Interviewer: A tryptophan stands out at the binding site on our target, the heme biosynthesis protein HemY from Bacillaceae. Facing it is a 92-residue minibinder.

The target sequence is: MEVFITNEAINVINETASLQEDQVLFIQYETDGCGCVVSGVSQLVELKEQDITDRELLIETTPLPFRVAIEKRVEWIYDEKLIIDFSKNANMLQLKSPNQMINPRMSFMSWSKSTQNV

The starting binder is: GILKIFLKDPEEFTEFFFNFLEKLEKEAEKFSLEEQEKIYNFVLKFMFNLFKDEFSNLPPSEEIDELVDFYQKFMLRLTMLKHEVKLKIEAQ

Here is the predicted structure of the unmutated complex.
Amino acid sequence: MEVFITNEAINVINETASLQEDQVLFIQYETDGCGCVVSGVSQLVELKEQDITDRELLIETTPLPFRVAIEKRVEWIYDEKLIIDFSKNANMLQLKSPNQMINPRMSFMSWSKSTQNV
Amino acid sequence: GILKIFLKDPEEFTEFFFNFLEKLEKEAEKFSLEEQEKIYNFVLKFMFNLFKDEFSNLPPSEEIDELVDFYQKFMLRLTMLKHEVKLKIEAQ
Repeated sequence: MEVFITNEAINVINETASLQEDQVLFIQYETDGCGCVVSGVSQLVELKEQDITDRELLIETTPLPFRVAIEKRVEWIYDEKLIIDFSKNANMLQLKSPNQMINPRMSFMSWSKSTQNV
Repeated sequence: GILKIFLKDPEEFTEFFFNFLEKLEKEAEKFSLEEQEKIYNFVLKFMFNLFKDEFSNLPPSEEIDELVDFYQKFMLRLTMLKHEVKLKIEAQ
């Protein structure tokens, strides 16, 4: 799996947050409060590198500067290539592949990471 | 664009696409697993091309958010159907 990122998305992420050297981006697959149906959406959050487990893939963006964690359990939803883009007119990040719009309006939540299944 | 069509009757629009998907699943079963995967890939690409420009170009609104919600639910269901076929191919 490869993760591409546009210059526009890099700029917006850097404007929204100041990632430290021990932090990565995390494409979190957020399910609703019931958690029992496949009805989740992807969102972008900050994650401390120390909280990455064997349940995640860690991938460097092309181009740099980010590293991106992705949950292995939902890898099948994503294609071999992901693109993190920004829509100026929608004022939102997008998660897509060359042939798919996976989340046309992806939020970036700059907040404490949620506890990963403890 | 497609947002204007959706807004005329969002419930009817939604029913049309999910009824299409239900029929597609039944008709696809008549084909080989490899052909079924190609069919689902084609529909995924068709839906992407149909919606991509509006999602990238229209400003924020409740109306576009409703269309995005429809799109995400539909595309997830379609992706699940493709994945089920892919798993069957791998099990051969």

How do they meet?

Designer: Binder helix 4 lies against that tryptophan, target W76, and joins helix 3 in covering the target stretch from N99 to R105. All structures and outcomes here are computed, not measured in a laboratory.

Interviewer: The first round mutates the binder with E54→Q + P59→V. E54, in helix 3, has no stable contact, while loop residue P59 grazes target N89 and R105. Is affinity expected to increase?

Designer: No, little change is expected, so the start remains our working design. Q54 finds no partner, and V59 only brushes target R105.

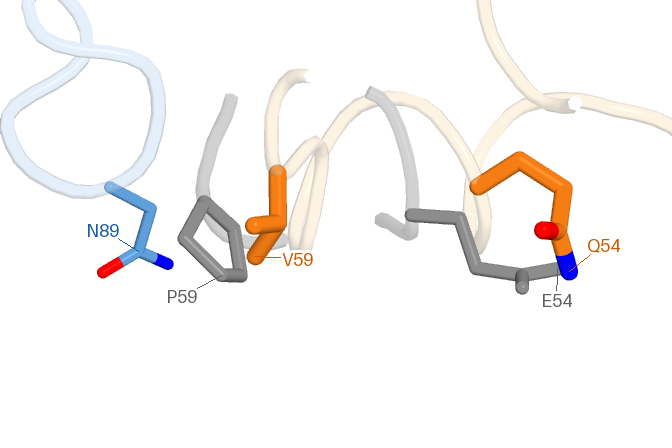
E54→Q + P59→V near target N89, with old side chains gray, new ones orange and target residues blue. Throughout, dashed lines are the polar contacts of just the one model drawn; the text goes by what most predictions agree on, which may be fewer bonds.

Interviewer: In F48→M + P59→R + K82→R, F48 of helix 3 rests on target N99, Q100 and M101, P59 grazes target N89 and R105, and K82 of helix 4 skims target D79. Does binding go down?

Designer: No, predicted binding stays level. R82 forms a salt bridge with target D79, M48 loses target M101, and R59 brushes target N89. Gains and losses may cancel.

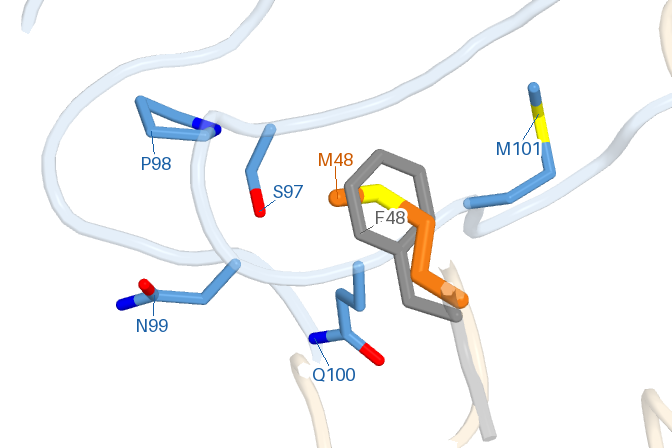
F48→M beside target N99, Q100 and M101.

Interviewer: Take N57→T + H83→F. N57, in helix 3, has a backbone hydrogen bond with target N89, and H83, in helix 4, leans on target W76. Do these mutations loosen the hold?

Designer: Yes, the modelled hold is reduced. No reliable binding arrangement emerges, so contacts cannot show which mutation is responsible.

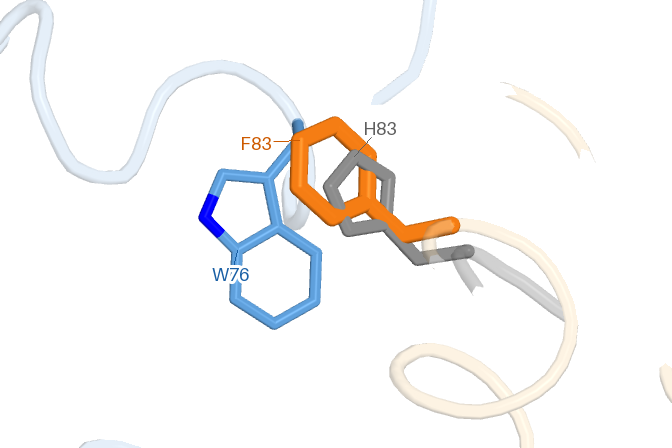
H83→F beside target W76.

Interviewer: V68→A + H83→I replaces that histidine on target W76 and a helix 4 valine against target P104 and R105. With only those differences, would binding remain the same?

Designer: No, it is predicted to decrease, and the binder's placement is uncertain. Both losing pairs remove H83, suggesting that histidine suits the tryptophan, though the smaller alanine could also cost nonpolar contact.

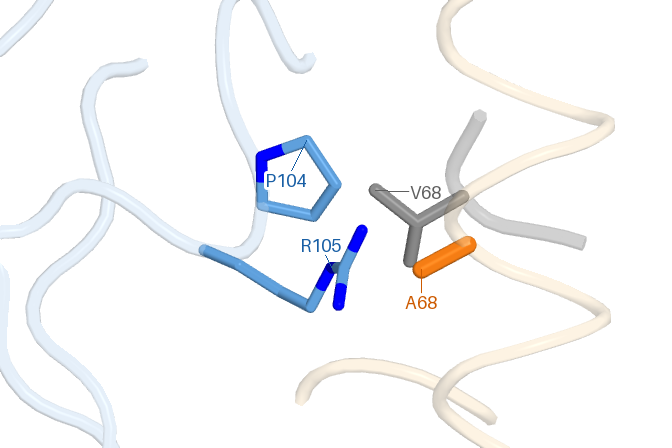
V68→A beside target P104 and R105.

Interviewer: In the loop, L58 has a backbone hydrogen bond with target R105, and P59 lightly touches target N89 and R105. Is the binder worse after L58→T + P59→Q?

Designer: No, computed binding is about the same. Both new residues graze target N89, and T58 also grazes target A90. The lost hydrogen bond appears dispensable.

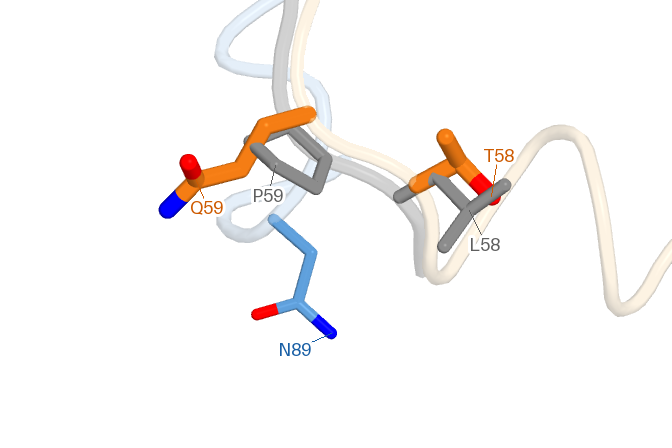
L58→T + P59→Q near target N89.

Interviewer: Consider N41→I + F48→M + I64→M. N41, in helix 3, lacks a steady partner, F48 covers target N99 through M101, and I64, in helix 4, meets target R105. Should affinity increase?

Designer: Yes, an increase is expected, and this becomes the working design. I41 just reaches target N99, M48 keeps target N99 and Q100, and M64 stays on target R105. Binder F55 gains contact with target M101 and a backbone hydrogen bond with target Q94. Flexible methionines may let the interface settle, but no single mutation can take the credit.

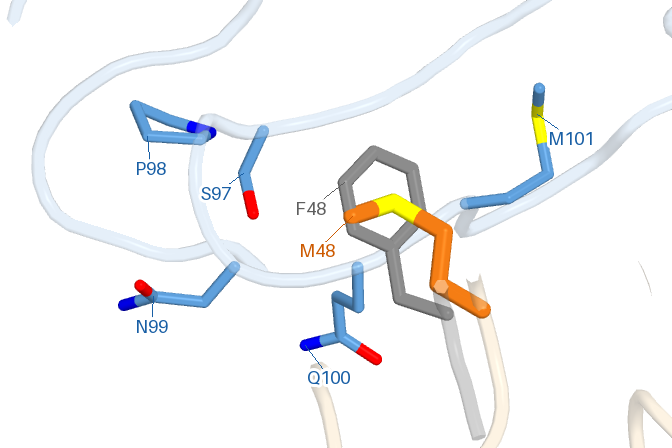
F48→M alongside target S97 through M101.

Interviewer: Y71→M + Q72→V + T79→F alters helix 4. Y71 hydrogen-bonds to the backbone of target M101, Q72 to target N103, and T79 to target Q100. They also lie against target M101, P104 and I77, respectively. Does binding go down?

Designer: Yes, predicted binding falls sharply, with no dependable placement. The replacements cannot make those side-chain hydrogen bonds, a plausible cause, and phenylalanine may also crowd the site.

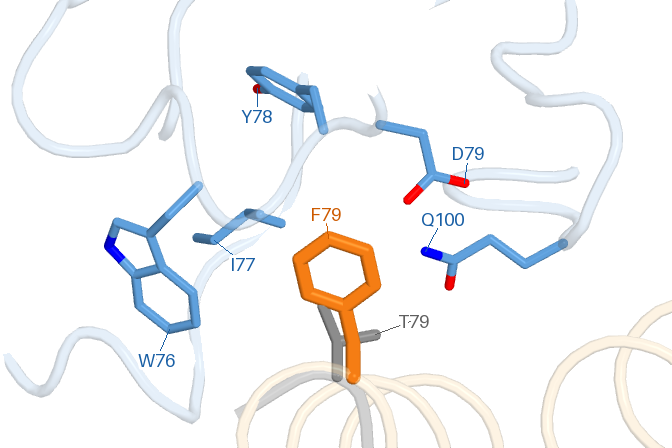
T79→F laid onto the earlier design's pose, near target W76, I77 and Q100.

Interviewer: With P60→A + L76→E, the loop proline grazes target R105, and the helix 4 leucine nestles against target V38, W76 and I77. Is the hold reduced?

Designer: No, the modelled hold is essentially unaffected. A60 has no lasting contact, and E76 lies against target S39. Turning toward a polar neighbor may make the charge tolerable.

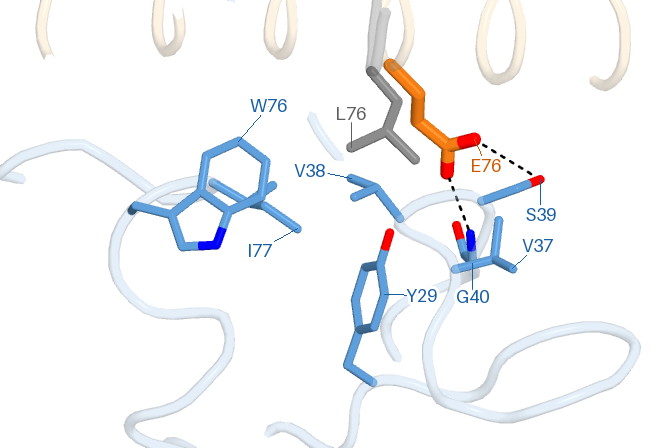
L76→E among target V38, S39, W76 and I77.

Interviewer: M48 currently touches target N99 and Q100, and L58 touches target P104. If M48→F + L58→A were the only difference, would binding remain the same?

Designer: No, a decrease is predicted, without a trustworthy structure to explain it. Earlier rounds tolerate either residue at 48 and threonine at 58, so alanine may be too small, but its effect is not isolated.

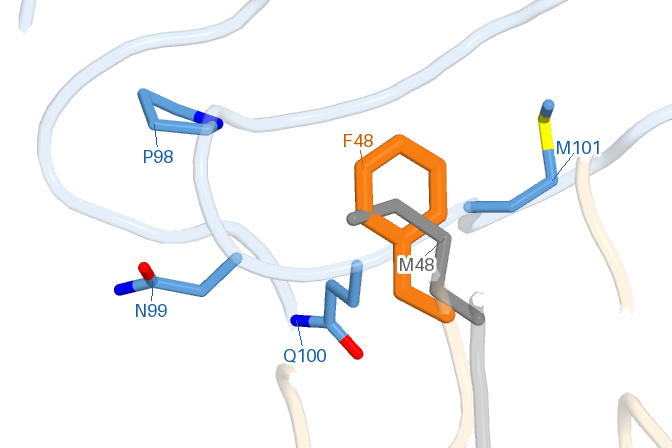
M48→F beside target N99, Q100 and M101.

Interviewer: L44, in helix 3, sits against target Q100. Does L44→Q make a worse binder?

Designer: No, it is predicted to bind better and is carried forward. Q44 still sits against target Q100, so the contacts do not explain the gain. An amide may simply suit that polar neighbor better than leucine does.

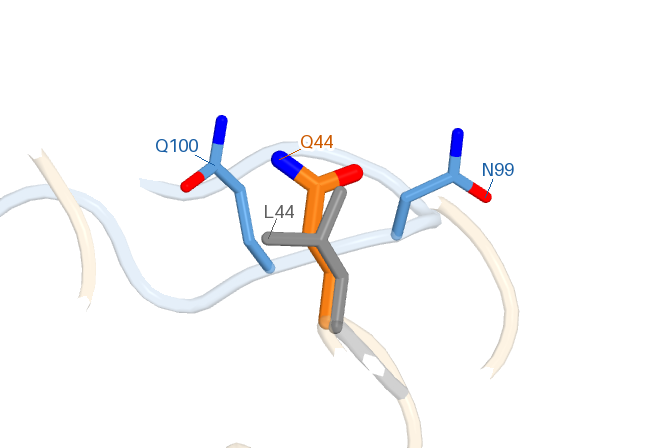
L44→Q beside target N99 and Q100.

Interviewer: In helix 4, M75 hardly reaches target Q100, and M80 rests on target W76. Is M75→N + M80→E expected to raise affinity?

Designer: Yes, a rise is expected, and both join the working design. N75 hydrogen-bonds to target Q100, as binder Q44 now does, while E80 stays on target W76. Amides both donate and accept hydrogen bonds, so this network is a likely contributor, although the mutations come together.

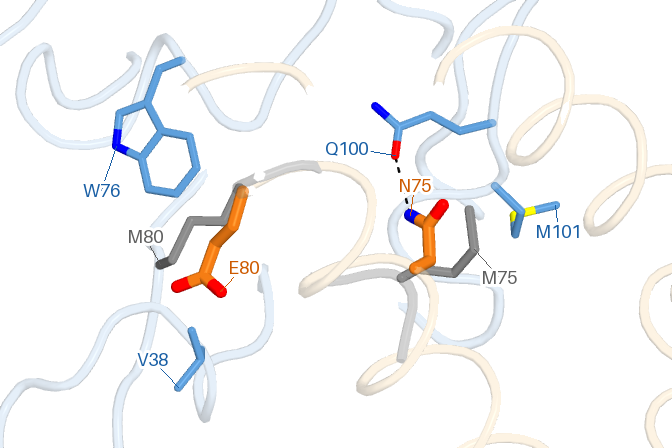
M75→N + M80→E with target V38, W76, Q100 and M101.

Interviewer: F55, in helix 3, presses on target M101 and P104 and has a backbone hydrogen bond with target Q94. After F55→Y, does binding go down?

Designer: Yes, computed binding goes down. Y55 keeps both nonpolar contacts but loses the hydrogen bond. The added hydroxyl may fit poorly there and nudge the backbone.

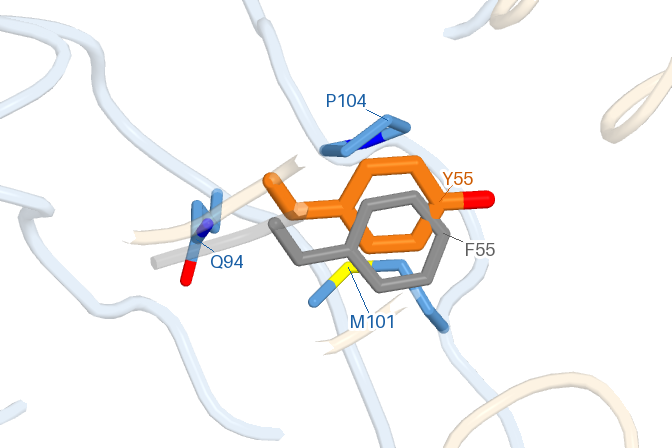
F55→Y among target Q94, M101 and P104.

Interviewer: F16, in helix 2, makes no persistent contact with the target. Does F16→R weaken the hold?

Designer: No, the predicted hold is much the same. R16 makes none either, presumably being too distant to matter.

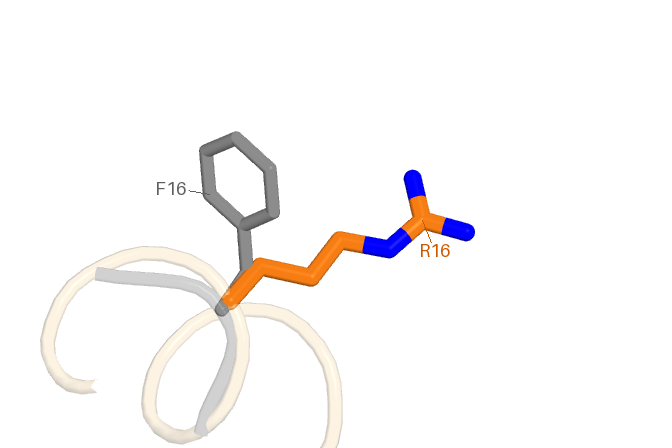
F16→R, with no target residue close enough to draw.

Interviewer: S56, in helix 3, has a backbone hydrogen bond with target S87, while L67, in helix 4, has no regular target partner. Would binding remain the same with just S56→N + L67→F?

Designer: No, it is predicted to increase, and both are kept. N56 retains that bond and adds one to target Q94, which serine also makes in the starting design. The longer amide may reach it more easily here. F67 still has no partner but could help by supporting the fold.

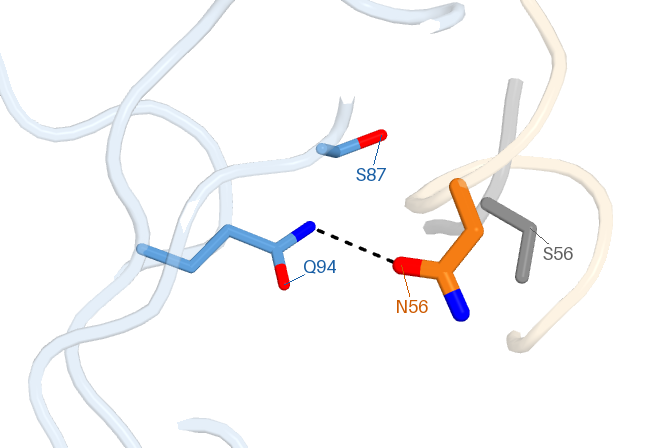
S56→N beside target S87 and Q94.

Interviewer: In P60→F + S61→A + E80→M, both loop residues skim target R105, P60 also skims target A90, and E80 lies on target W76. Is this a worse binder than the working design?

Designer: No, modelled binding is about equal. F60 settles against target R105, A61 still skims it, and M80 touches target V38 as well as W76. That hints that the earlier paired gain owes more to N75 than to E80.

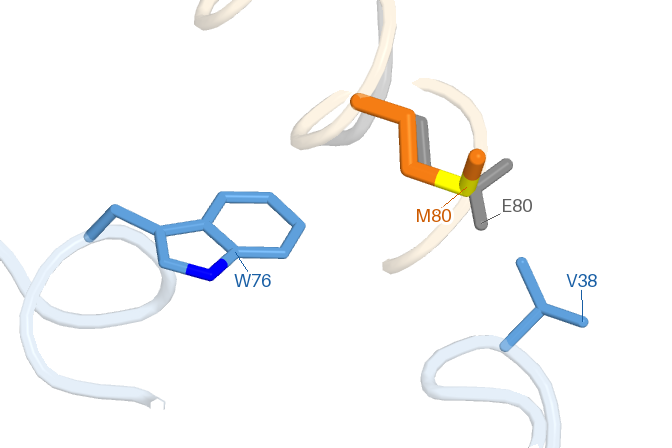
E80→M beside target V38 and W76.

Interviewer: N57 now hydrogen-bonds to target N89, and L76 contacts target V38. Should N57→Y + L76→M increase affinity?

Designer: No, no real change is expected. Y57 gives up the bond and only brushes target A90, while M76 reaches both target V38 and I77. Extra nonpolar contact may offset the polar loss.

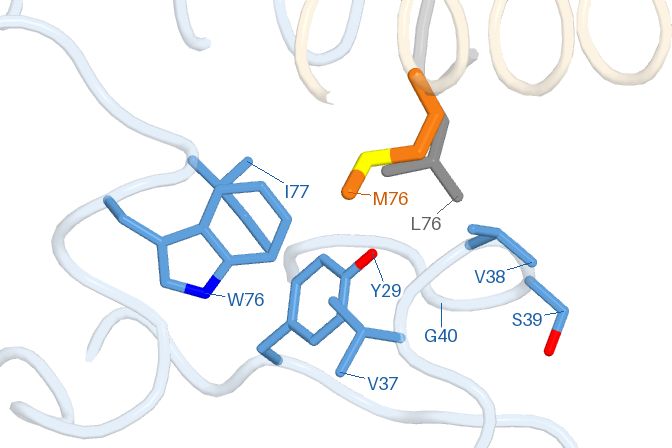
L76→M among target V38, W76 and I77.

Interviewer: Now K45→R + D65→E + Y71→I. K45, in helix 3, lies against target N99, their backbones hydrogen-bonded. In helix 4, D65 grazes target R105, and Y71 rests on target M101 and bonds to its backbone. Does binding drop?

Designer: Yes, a drop is predicted. R45 preserves the lysine's contacts, but E65 and I71 have no steady partners. Losing the tyrosine's ring and hydroxyl is the likeliest cause, consistent with the earlier loss involving Y71→M, though neither round isolates it.

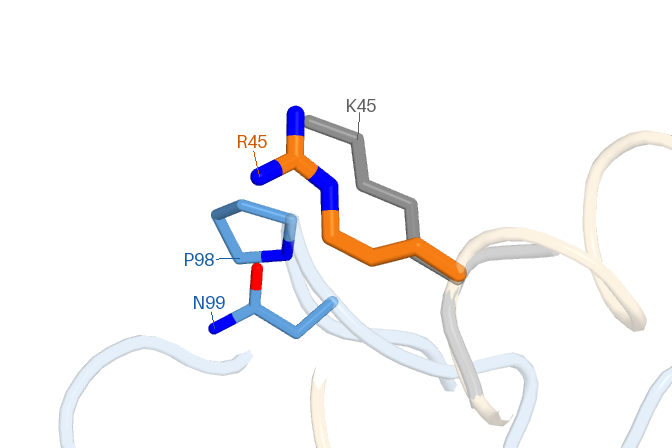
K45→R beside target P98 and N99.

Interviewer: Which design comes out best overall?

Designer: The one carrying N41→I + L44→Q + F48→M + S56→N + I64→M + L67→F + M75→N + M80→E. Its predicted binding is far better than the start's, and its interface is modelled with confidence.

Its sequence is: GILKIFLKDPEEFTEFFFNFLEKLEKEAEKFSLEEQEKIYIFVQKFMMNLFKDEFNNLPPSEEMDEFVDFYQKFNLRLTELKHEVKLKIEAQ

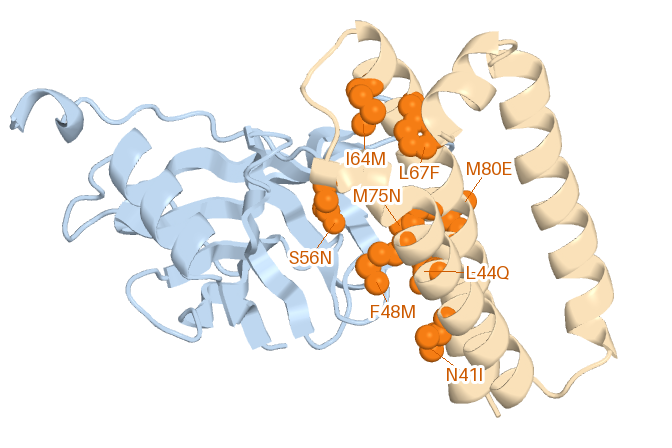
The whole final complex, with the target pale blue, the binder pale orange and side chains that differ from the start as orange spheres.

Interviewer: So what does this target want from a binder?

Designer: The predictions favor amides facing its glutamines: binder Q44 and N75 at target Q100, and binder N56 at target Q94. Around target M101 they favor phenylalanine at binder position 55 and tyrosine at 71, with Y71 and N75 both bonding to the target backbone.

Nonpolar side chains flank that center in the favored design, with binder I41 and M48 on target N99, and binder M64 and V68 on target R105. Binder T79, E80 and H83 cover target W76, and binder K82 pairs with target D79. Binder positions 59, 60, 76 and 80 appear tolerant.

The predictions argue against adding a hydroxyl to binder F55. With less certainty, because those mutations come in groups, they also disfavor shrinking binder L58 or V68 to alanine, and trading binder Y71, Q72, T79 or H83 for purely nonpolar side chains.